Antibody Fv mutants against a halobacterial HEAT repeat protein

Target, a HEAT repeat domain-containing protein from Halobacteria: MSSPRSLFRTVVNKNAPHETRKAAIGELAEIDATTQLRVIVVADGLTGSVRRNALNALGRCRATRELGALVDDASLPTALRERADQLR

Starting Fv (heavy chain H:, light chain L:, each numbered sequentially): VH: EVQLVESGGGLVQPGRSLRLSCTASGFTFSDYIMDWVRQAPGKGLEWVAEILNKVKFYHTEYAESVKGRFTISRDDSKSIVYLQMNSLRTEDTALYYCTRDFDADFAGSEYDAMDVWGKGTTVTVSS VL: DIQMTQSPSSVSASVGDRVTITCRASQSISTYLNWYQQKPGKAPKLLIYKASTLHSGVPSRFSGSGSGTDFTLTISSLQPEDFASYFCQQEYGTKLTFGGGTKVEME

A model of the two together, with the target as the first chain:
């Protein structure tokens, strides 16, 4: 079983294959690692695809508090805030 | 030889600030994750902060006891990791170690452990 | 935060003794546990990572076992240079935590 710490490090590794990063986001959702998922969403150094995948994963976790905080986060692009609102 | 050398410790009054530095040599600093760990006199080890490498967008994590007061940062061009300590309290009194995390697997898996430690620099927070 | 409870806090032992130190996590951490040795006045050094893997240069009298919540470090035949403090540390959560330490001292 991979740890939340190890999975997060895979997601943020720019040299890791895309499918590996996407799979790690899925595993974070399976273990309910909503703190790590939220950090990925707000990381403006990551690609839009990775950030959107993490946001959708928060929806699968039913992370209403985290999604609400993202809706209110003025530093996020409008598209991500609107998606967070849809998912909560 | 692989080496970590901390500096910047000293005696300060509560509420003041201090910046620790850790100079690394003998390895490719920019590839490694760096941590700070502290040890109060006669006590055990307490992890303080961590900063990831550039490929992992320099993500940082903090112990709850220091979050909001301490900031870890790094300068890969100088091979230095810093710890900015604001609003110091007497319970921050400790020997502060700089540490290097490494991959422990032959295949480069994402498992870390602190394999190199400096000698530490002493911070004393006292009225 | 994941709390690590280490026991005993100290043990008195003689050269040649078998010494066992335990570490318990407040939640499952799989095998993401490291062990460190610290001699008086020195920085800690890594002994064991991933619960049971000896770090390079560590004598084979040291061994680690466990997974989930319960972990042990064993010194099969204590040597004079093994009198030191030992710390477990979890590498599972986003925030790292150490056990309280076990001091192994000469009887």
């Amino acid at each position: 079983m991979s740890s939340p710490r190890s999975l997060f490090r895979t997601v943020v590794n720019k040299n890791a294959p895309h499918e590996t990063r996407k799979a790690a986001i899925g595993e974070l959702a399976e273990i309910d690692a909503t703190t790590q998922l939220r950090v990925i969403v707000v990381a403006d150094g990551l690609t839009g695809s990775v950030r959107r995948n993490a946001l959708n994963a928060l929806g699968r976790c039913r992370a209403t508090r985290e999604l609400g905080a993202l809706v209110d986060d003025a530093s996020l692009p409008t598209a991500l805030r609107e998606r967070a609102d849809q998912l909560r | 030889e692989v080496q970590l050398v901390e500096s910047g410790g000293g005696l300060v009054q509560p509420g003041r600030s201090l910046r620790l530095s850790c100079t690394a040599s003998g390895f490719t600093f920019s590839d490694y994750i760096m941590d700070w760990v502290r040890q109060a006199p006669g006590k055990g080890l307490e992890w303080v902060a961590e900063i990831l490498n550039k490929v992992k967008f320099y993500h940082t994590e903090y112990a709850e006891s220091v979050k909001g007061r301490f900031t870890i940062s790094r300068d890969d061009s100088k091979s230095i990791v810093y710890l900015q300590m604001n609003s110091l309290r007497t319970e921050d009194t400790a020997l502060y170690y700089c540490t290097r995390d490494f991959d422990a697997d032959f295949a480069g898996s994402e498992y870390d452990a602190m394999d190199v430690w400096g000698k530490g620099t002493t911070v004393t927070v006292s009225s | 935060d994941i709390q690590m409870t280490q026991s005993p806090s100290s043990v008195s032992a003689s050269v040649g003794d078998r010494v066992t130190i335990t570490c318990r996590a407040s939640q499952s951490i799989s095998t993401y546990l490291n062990w460190y040795q610290q001699k008086p006045g020195k920085a800690p050094k890594l002994l064991i990572y991933k619960a049971s893997t000896l770090h390079s240069g560590v004598p084979s009298r040291f061994s680690g076992s466990g997974s989930g919540t319960d972990f042990t470090l064993t010194i099969s035949s204590l040597q004079p240079e093994d009198f030191a403090s030992y710390f477990c540390q979890q590498e599972y959560g986003t925030k790292l935590t150490f056990g309280g330490g076990t001091k192994v001292e000469m009887e």

All structures and binding changes described here were computed predictions, not laboratory measurements.

Mutant 1. With L:Gly93→Asp, binding to the target was predicted to be far better than for the starting Fv. The glycine had only grazed target Arg5, whereas the aspartate hydrogen bonded to target Gln36. Neighbouring L:Thr94 also settled against target Arg5 and Phe8, while H:Val55 lost its packing against target Lys14. A carboxylate suits a glutamine amide, and the new bond probably helped seat CDR-L3. This mutant became the baseline.

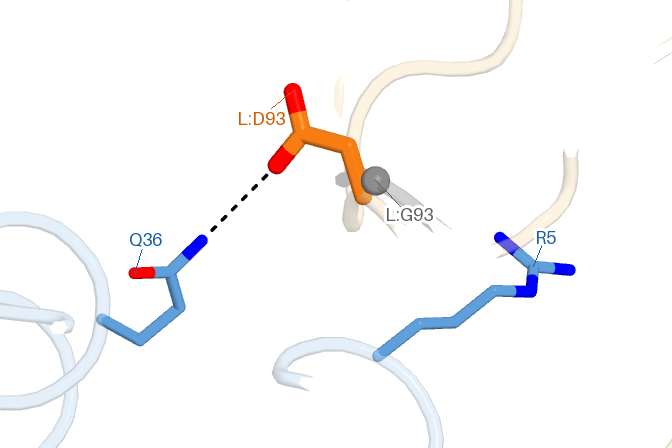
L:Gly93→Asp, with the old residue in gray, the new side chain in orange and target Arg5 and Gln36 in blue. These views use one predicted model apiece and draw its polar contacts as dashes; the text counts only contacts that most of the models share.

Mutant 2. By the model's reckoning, the variant with H:Glu50→Ala and H:Asp103→Ser was a weaker binder than the baseline. In CDR-H2, H:Glu50 had formed salt bridges with target Arg5 and Arg9, and alanine reached neither. Position H:103 in CDR-H3 had no lasting contact before or after. The likelier cause was the loss of the bridges with nothing to fill the space, although the mutations were not tested apart. Neither was kept.

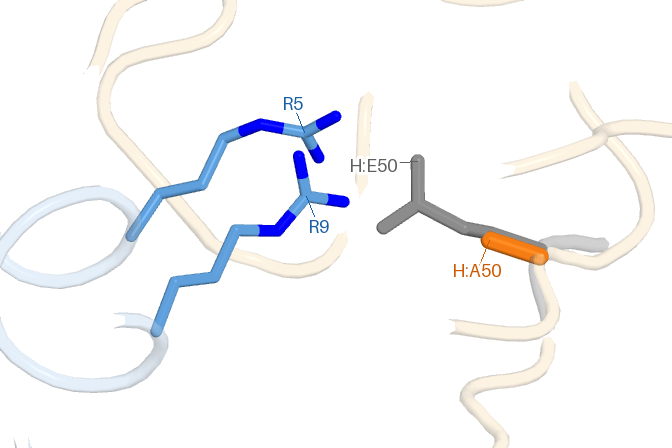
H:Glu50→Ala beside target Arg5 and Arg9.

Mutant 3. When introduced into the baseline, H:Asp103→Tyr had essentially no effect on predicted binding. Neither side chain engaged the target consistently, which may be why an aromatic ring could replace an acid here. A hydrogen bond between L:Thr94 and target Gln36 disappeared without evident cost. The baseline stayed as it was.

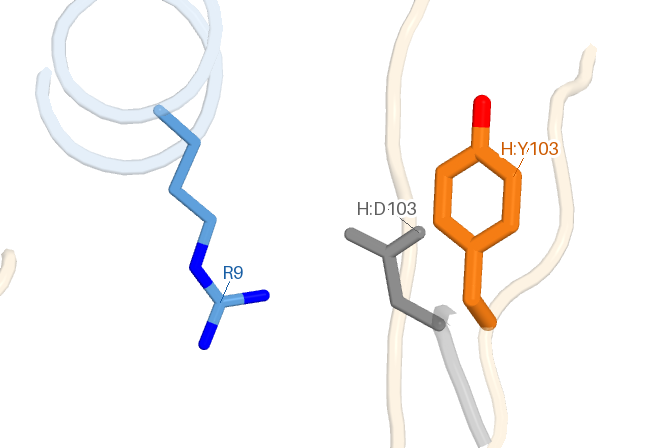
H:Asp103→Tyr, shown with target Arg9.

Mutant 4. The variant with H:Ile33→Asp and H:Val55→Ala looked like a better binder than the baseline in the model. In CDR-H1, an isoleucine that only brushed target Arg9 gave way to an aspartate that formed a salt bridge with it. In CDR-H2, alanine lost the valine's packing against target Asn13 and Asn15 but retained the main-chain hydrogen bond to target Lys14. H:Lys56 stopped packing against Arg9, though their positive charges lay close. The new charge pair was a plausible, but not isolated, source of the gain. Both mutations entered the baseline.

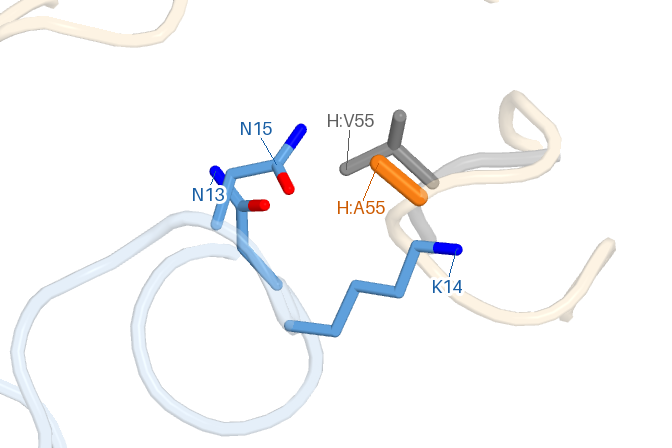
H:Val55→Ala beside target Asn13, Lys14 and Asn15.

Mutant 5. Adding H:Lys56→Gly and L:Thr94→Val was expected to make binding far weaker. The lysine had lain against target Val12 and Asn13, and the threonine against target Arg5 and Phe8. The mutant could not be placed reliably on the target, so there were no new contacts to interpret. Glycine may have loosened CDR-H2, and valine lacked a hydroxyl for hydrogen bonding; either could have mattered. Both were dropped.

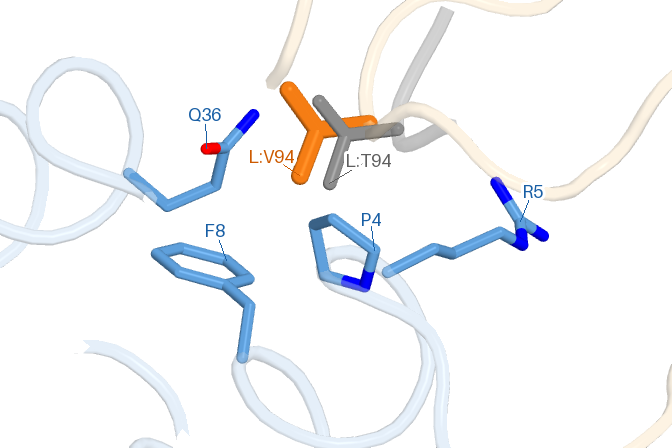
L:Thr94→Val with target Pro4, Arg5, Phe8 and Gln36.

Mutant 6. With H:His59→Val and H:Glu110→Ser, binding was predicted to be poorer than the baseline's. Valine still rested against target Phe8, as histidine had. In CDR-H3, the glutamate's hydrogen bond to target Ser2 was lost, and the shorter serine only skimmed target Ser6. L:Glu91 gained a salt bridge with target Arg5. Reduced reach at H:110 or the missing ring beside Phe8 could have explained the decline. The baseline was retained.

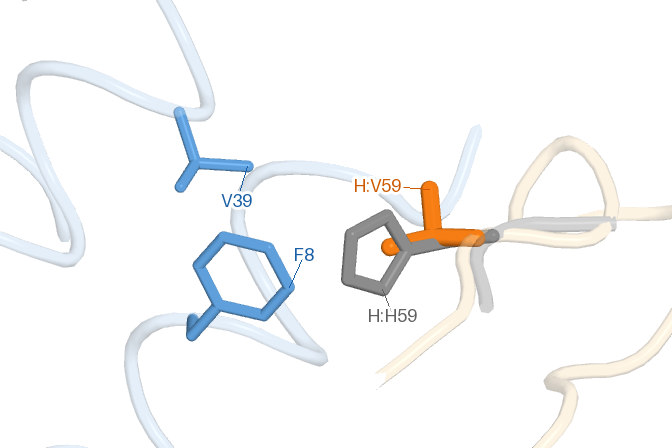
H:His59→Val near target Phe8 and Val39.

Mutant 7. The model rated the variant with H:Glu50→Gln and L:Tyr92→Asn a far weaker binder than the baseline. The glutamate had paired with target Arg5 and Arg9, while the tyrosine had covered target Ser3 and Pro4 and made a main-chain hydrogen bond to Arg5. No dependable arrangement of the complex emerged. Removing a charge and an aromatic surface together presumably left too little to hold this part of the target. Neither mutation was carried forward.

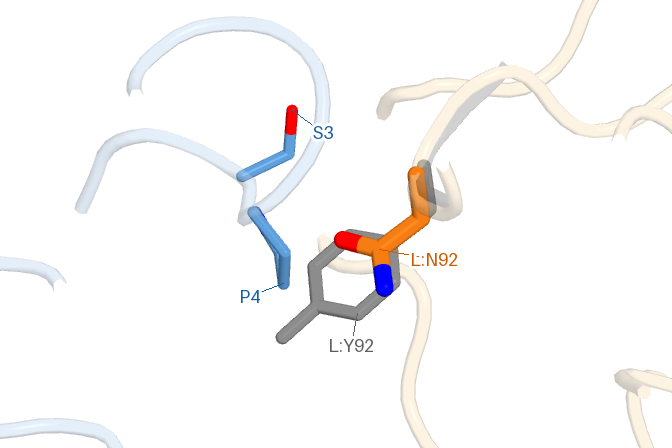
L:Tyr92→Asn beside target Ser3 and Pro4.

Mutant 8. When introduced together, H:Lys56→Arg and L:Thr94→Val greatly impaired predicted binding. Arginine kept the packing against target Val12 and Asn13 and added packing and a backbone hydrogen bond at target Arg9, whose like charge remained close. Valine met target Arg5 and Phe8, as threonine had. These contacts did not explain so large a loss. L:Thr94→Val was shared with mutant 5, which cast suspicion on it, but H:Lys56 had changed both times. The pair was discarded.

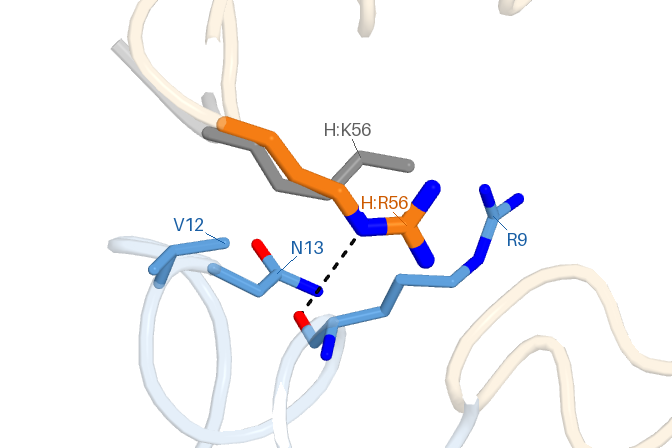
H:Lys56→Arg with target Arg9, Val12 and Asn13.

Mutant 9. In the model, the variant with H:Glu50→Trp and H:His59→Tyr looked like neither a better nor a worse binder than the baseline. Tryptophan replaced the salt bridges to target Arg5 and Arg9 with packing against the same residues. Tyrosine kept contact with target Phe8 and extended to target Val39. H:Asp103 now packed and formed a salt bridge with Arg9, and H:Asp105 hydrogen bonded to target Thr10. Aromatic faces can pair well with arginine, and together these gains apparently offset the lost charge. The baseline did not change.

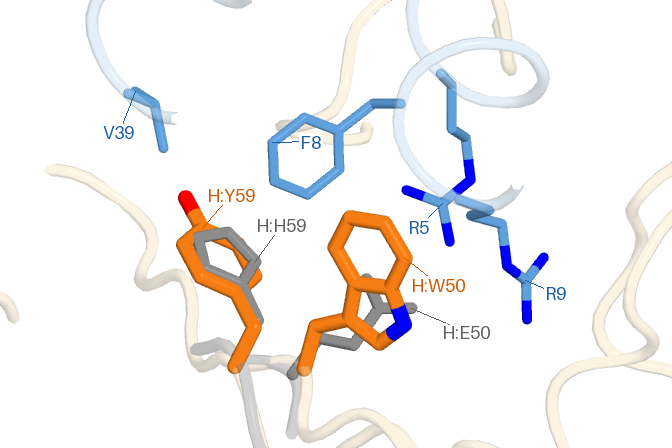
H:Glu50→Trp and H:His59→Tyr with target Arg5, Phe8, Arg9 and Val39.

Mutant 10. Adding H:Glu50→Tyr and H:Asp101→Arg was expected to make binding much weaker. Each acid had formed salt bridges with target Arg5 and Arg9. The tyrosine made only glancing contact with target Phe8, and the new arginine put a positive charge next to Arg5. L:Leu96 lost its packing against Arg5, although H:Glu110 and L:Glu91 picked up contacts there. Exchanging attraction for repulsion was the probable cause, and both mutations were rejected.

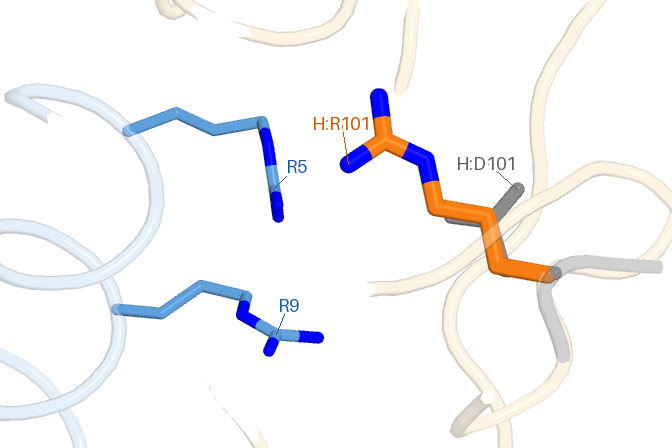
H:Asp101→Arg beside target Arg5 and Arg9.

Mutant 11. With L:Leu96→Asp, predicted binding was far poorer than the baseline's. The leucine had packed against target Arg5, and the aspartate formed a salt bridge with it instead. L:Glu91 and L:Asp93 also gained contacts with Arg5. Despite the extra charge pair, this position seemed to need a nonpolar surface, perhaps because burying another carboxylate among the acids already around Arg5 was costly. The leucine stayed.

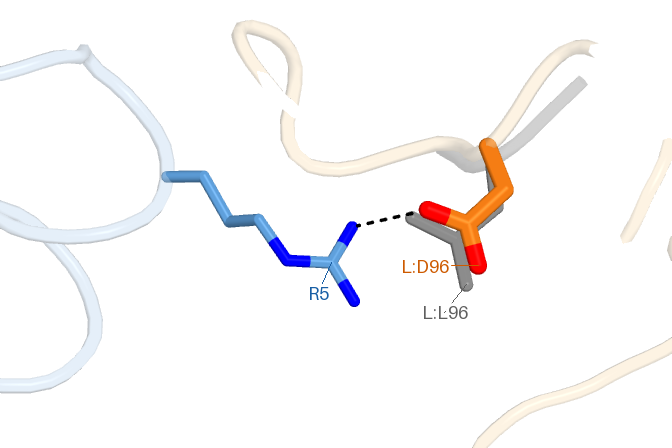
L:Leu96→Asp next to target Arg5.

Mutant 12. By the model's estimate, the variant with H:Glu110→Leu and L:Asp93→Tyr was a weaker binder than the baseline. Leucine gave up the hydrogen bond to target Ser2 and only lightly touched Ser2 and Ser6. Tyrosine traded the hydrogen bond to target Gln36 for packing against target Pro4, and L:Thr94 came away from target Phe8. These polar target residues appeared to prefer hydrogen-bond acceptors to added hydrophobic surface, though each mutation's share was unknown. Neither was adopted.

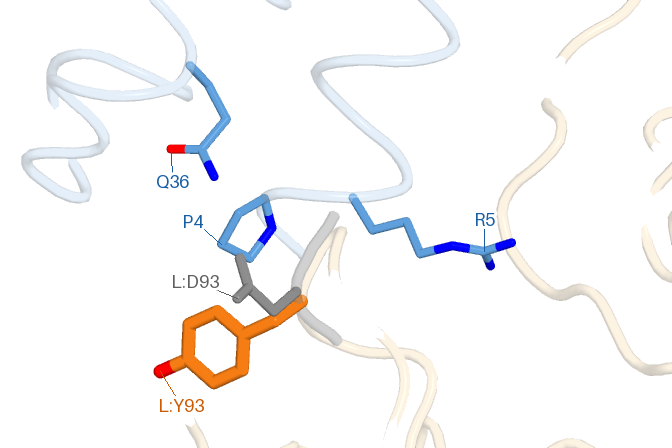
L:Asp93→Tyr with target Pro4, Arg5 and Gln36.

Mutant 13. When introduced into the baseline, H:Asp112→Tyr and L:Tyr32→Met impaired modelled binding. At H:112, salt bridges to target Arg5 and Arg9 gave way to packing against target Ser6 and Arg9. In CDR-L1, methionine still covered target Ser2 and Ser3 but lacked the tyrosine's hydrogen bond to the Ser3 backbone. H:Asp33 and H:Lys56 gained packing against Arg9, and L:Glu91 a salt bridge with Arg5. Lost polar contacts at either mutated site might have outweighed these gains. The baseline stood.

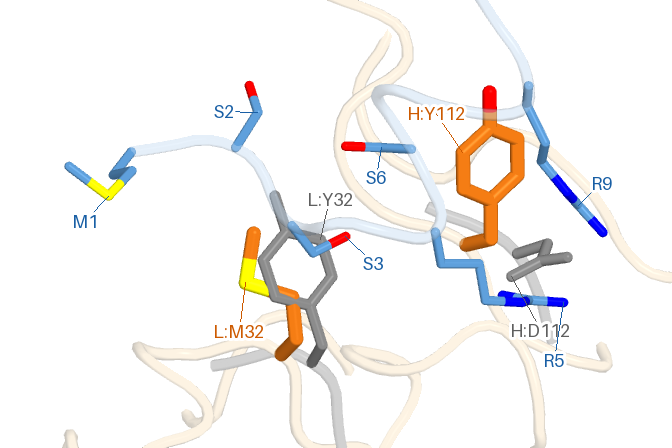
L:Tyr32→Met and H:Asp112→Tyr with target Ser2, Ser3, Arg5, Ser6 and Arg9.

Mutant 14. The variant with H:Phe57→Ile and H:Asp112→Trp looked like a better binder than the baseline in the prediction. Isoleucine met the same target residues as phenylalanine: Val12, Lys14, Gly45 and Leu46. Tryptophan exchanged the aspartate's salt bridges for packing against target Ser6 and Arg9, while L:Glu91 gained packing and a salt bridge with target Arg5. Tyrosine had made similar contacts in mutant 13, so an aromatic ring at H:112 did not guarantee a gain. The broader indole, a better fit of the isoleucine, or both may have helped. Both mutations joined the baseline.

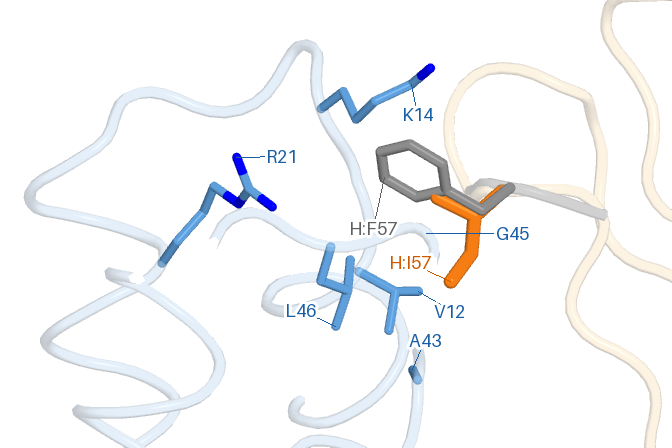
H:Phe57→Ile with target Val12, Lys14, Gly45 and Leu46.

Mutant 15. Adding H:Trp112→Ala and L:Thr94→Glu was expected to make binding weaker. Alanine lost the tryptophan's packing against target Ser6 and Arg9, and scarcely reached Arg5 and Arg9. Glutamate preserved the threonine's hydrogen bond to target Gln36 but not its packing against target Arg5 and Phe8. L:Asp93 lost its own bond to Gln36 and L:Glu91 its packing against Arg5, while L:Tyr92 gained a backbone hydrogen bond to target Ser3. Thinner packing at either site was a reasonable explanation. Neither mutation was kept.

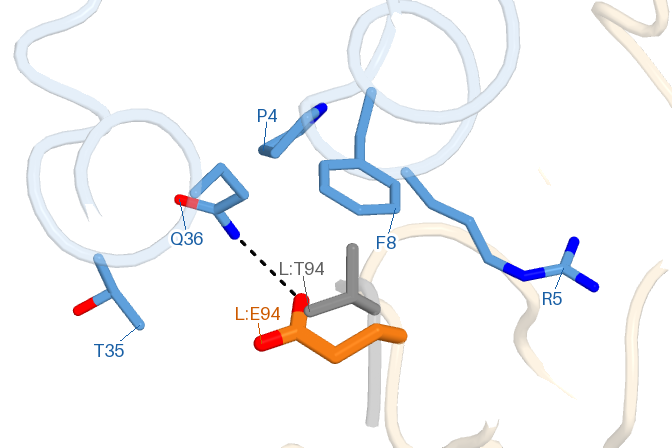
L:Thr94→Glu with target Arg5, Phe8 and Gln36.

The best design was mutant 14, which was predicted to bind far better than the starting Fv. It carried H:Ile33→Asp, H:Val55→Ala, H:Phe57→Ile, H:Asp112→Trp and L:Gly93→Asp.

Final sequence: VH: EVQLVESGGGLVQPGRSLRLSCTASGFTFSDYDMDWVRQAPGKGLEWVAEILNKAKIYHTEYAESVKGRFTISRDDSKSIVYLQMNSLRTEDTALYYCTRDFDADFAGSEYWAMDVWGKGTTVTVSS VL: DIQMTQSPSSVSASVGDRVTITCRASQSISTYLNWYQQKPGKAPKLLIYKASTLHSGVPSRFSGSGSGTDFTLTISSLQPEDFASYFCQQEYDTKLTFGGGTKVEME

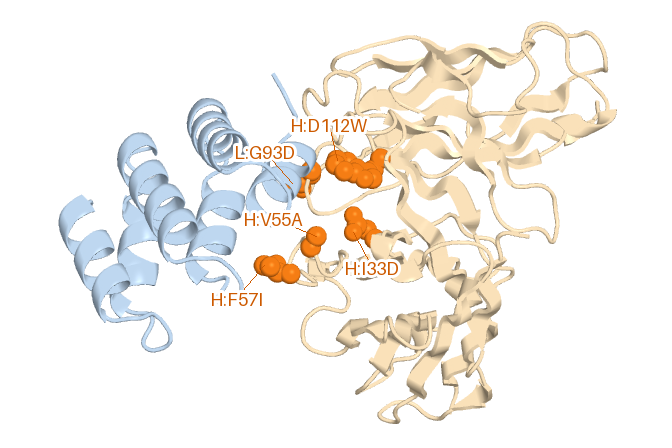
The final complex, with the target in pale blue, the binder in pale orange and side chains that differ from the start as orange spheres.

The predictions favoured a binder that surrounded the target's helical Arg5 and Arg9 with both acids and packing surfaces. H:Asp33, H:Glu50, H:Asp101 and L:Glu91 supplied the charge, and H:Leu52, H:Trp112 and L:Leu96 supplied nonpolar bulk. Around this core they favoured hydrogen-bonding side chains at L:93 and L:94 for target Gln36 and at H:110 for target Ser2, with tyrosines at L:32 and L:92 over the target's N-terminal residues. In CDR-H2, the preferred design had a ring at H:59 against target Phe8, a hydrophobic residue at H:57 against target Val12 and Leu46, and only a small side chain at H:55, where the backbone made the contact.

The predictions argued most directly against an acid at L:96, even one that formed a salt bridge. Paired mutations also counselled against a positive charge at H:101, changing H:Lys56 and L:Thr94 together, and giving up the peripheral hydrogen bonds. Acids facing the target arginines were replaced without predicted loss only in mutants that put tryptophan in their place.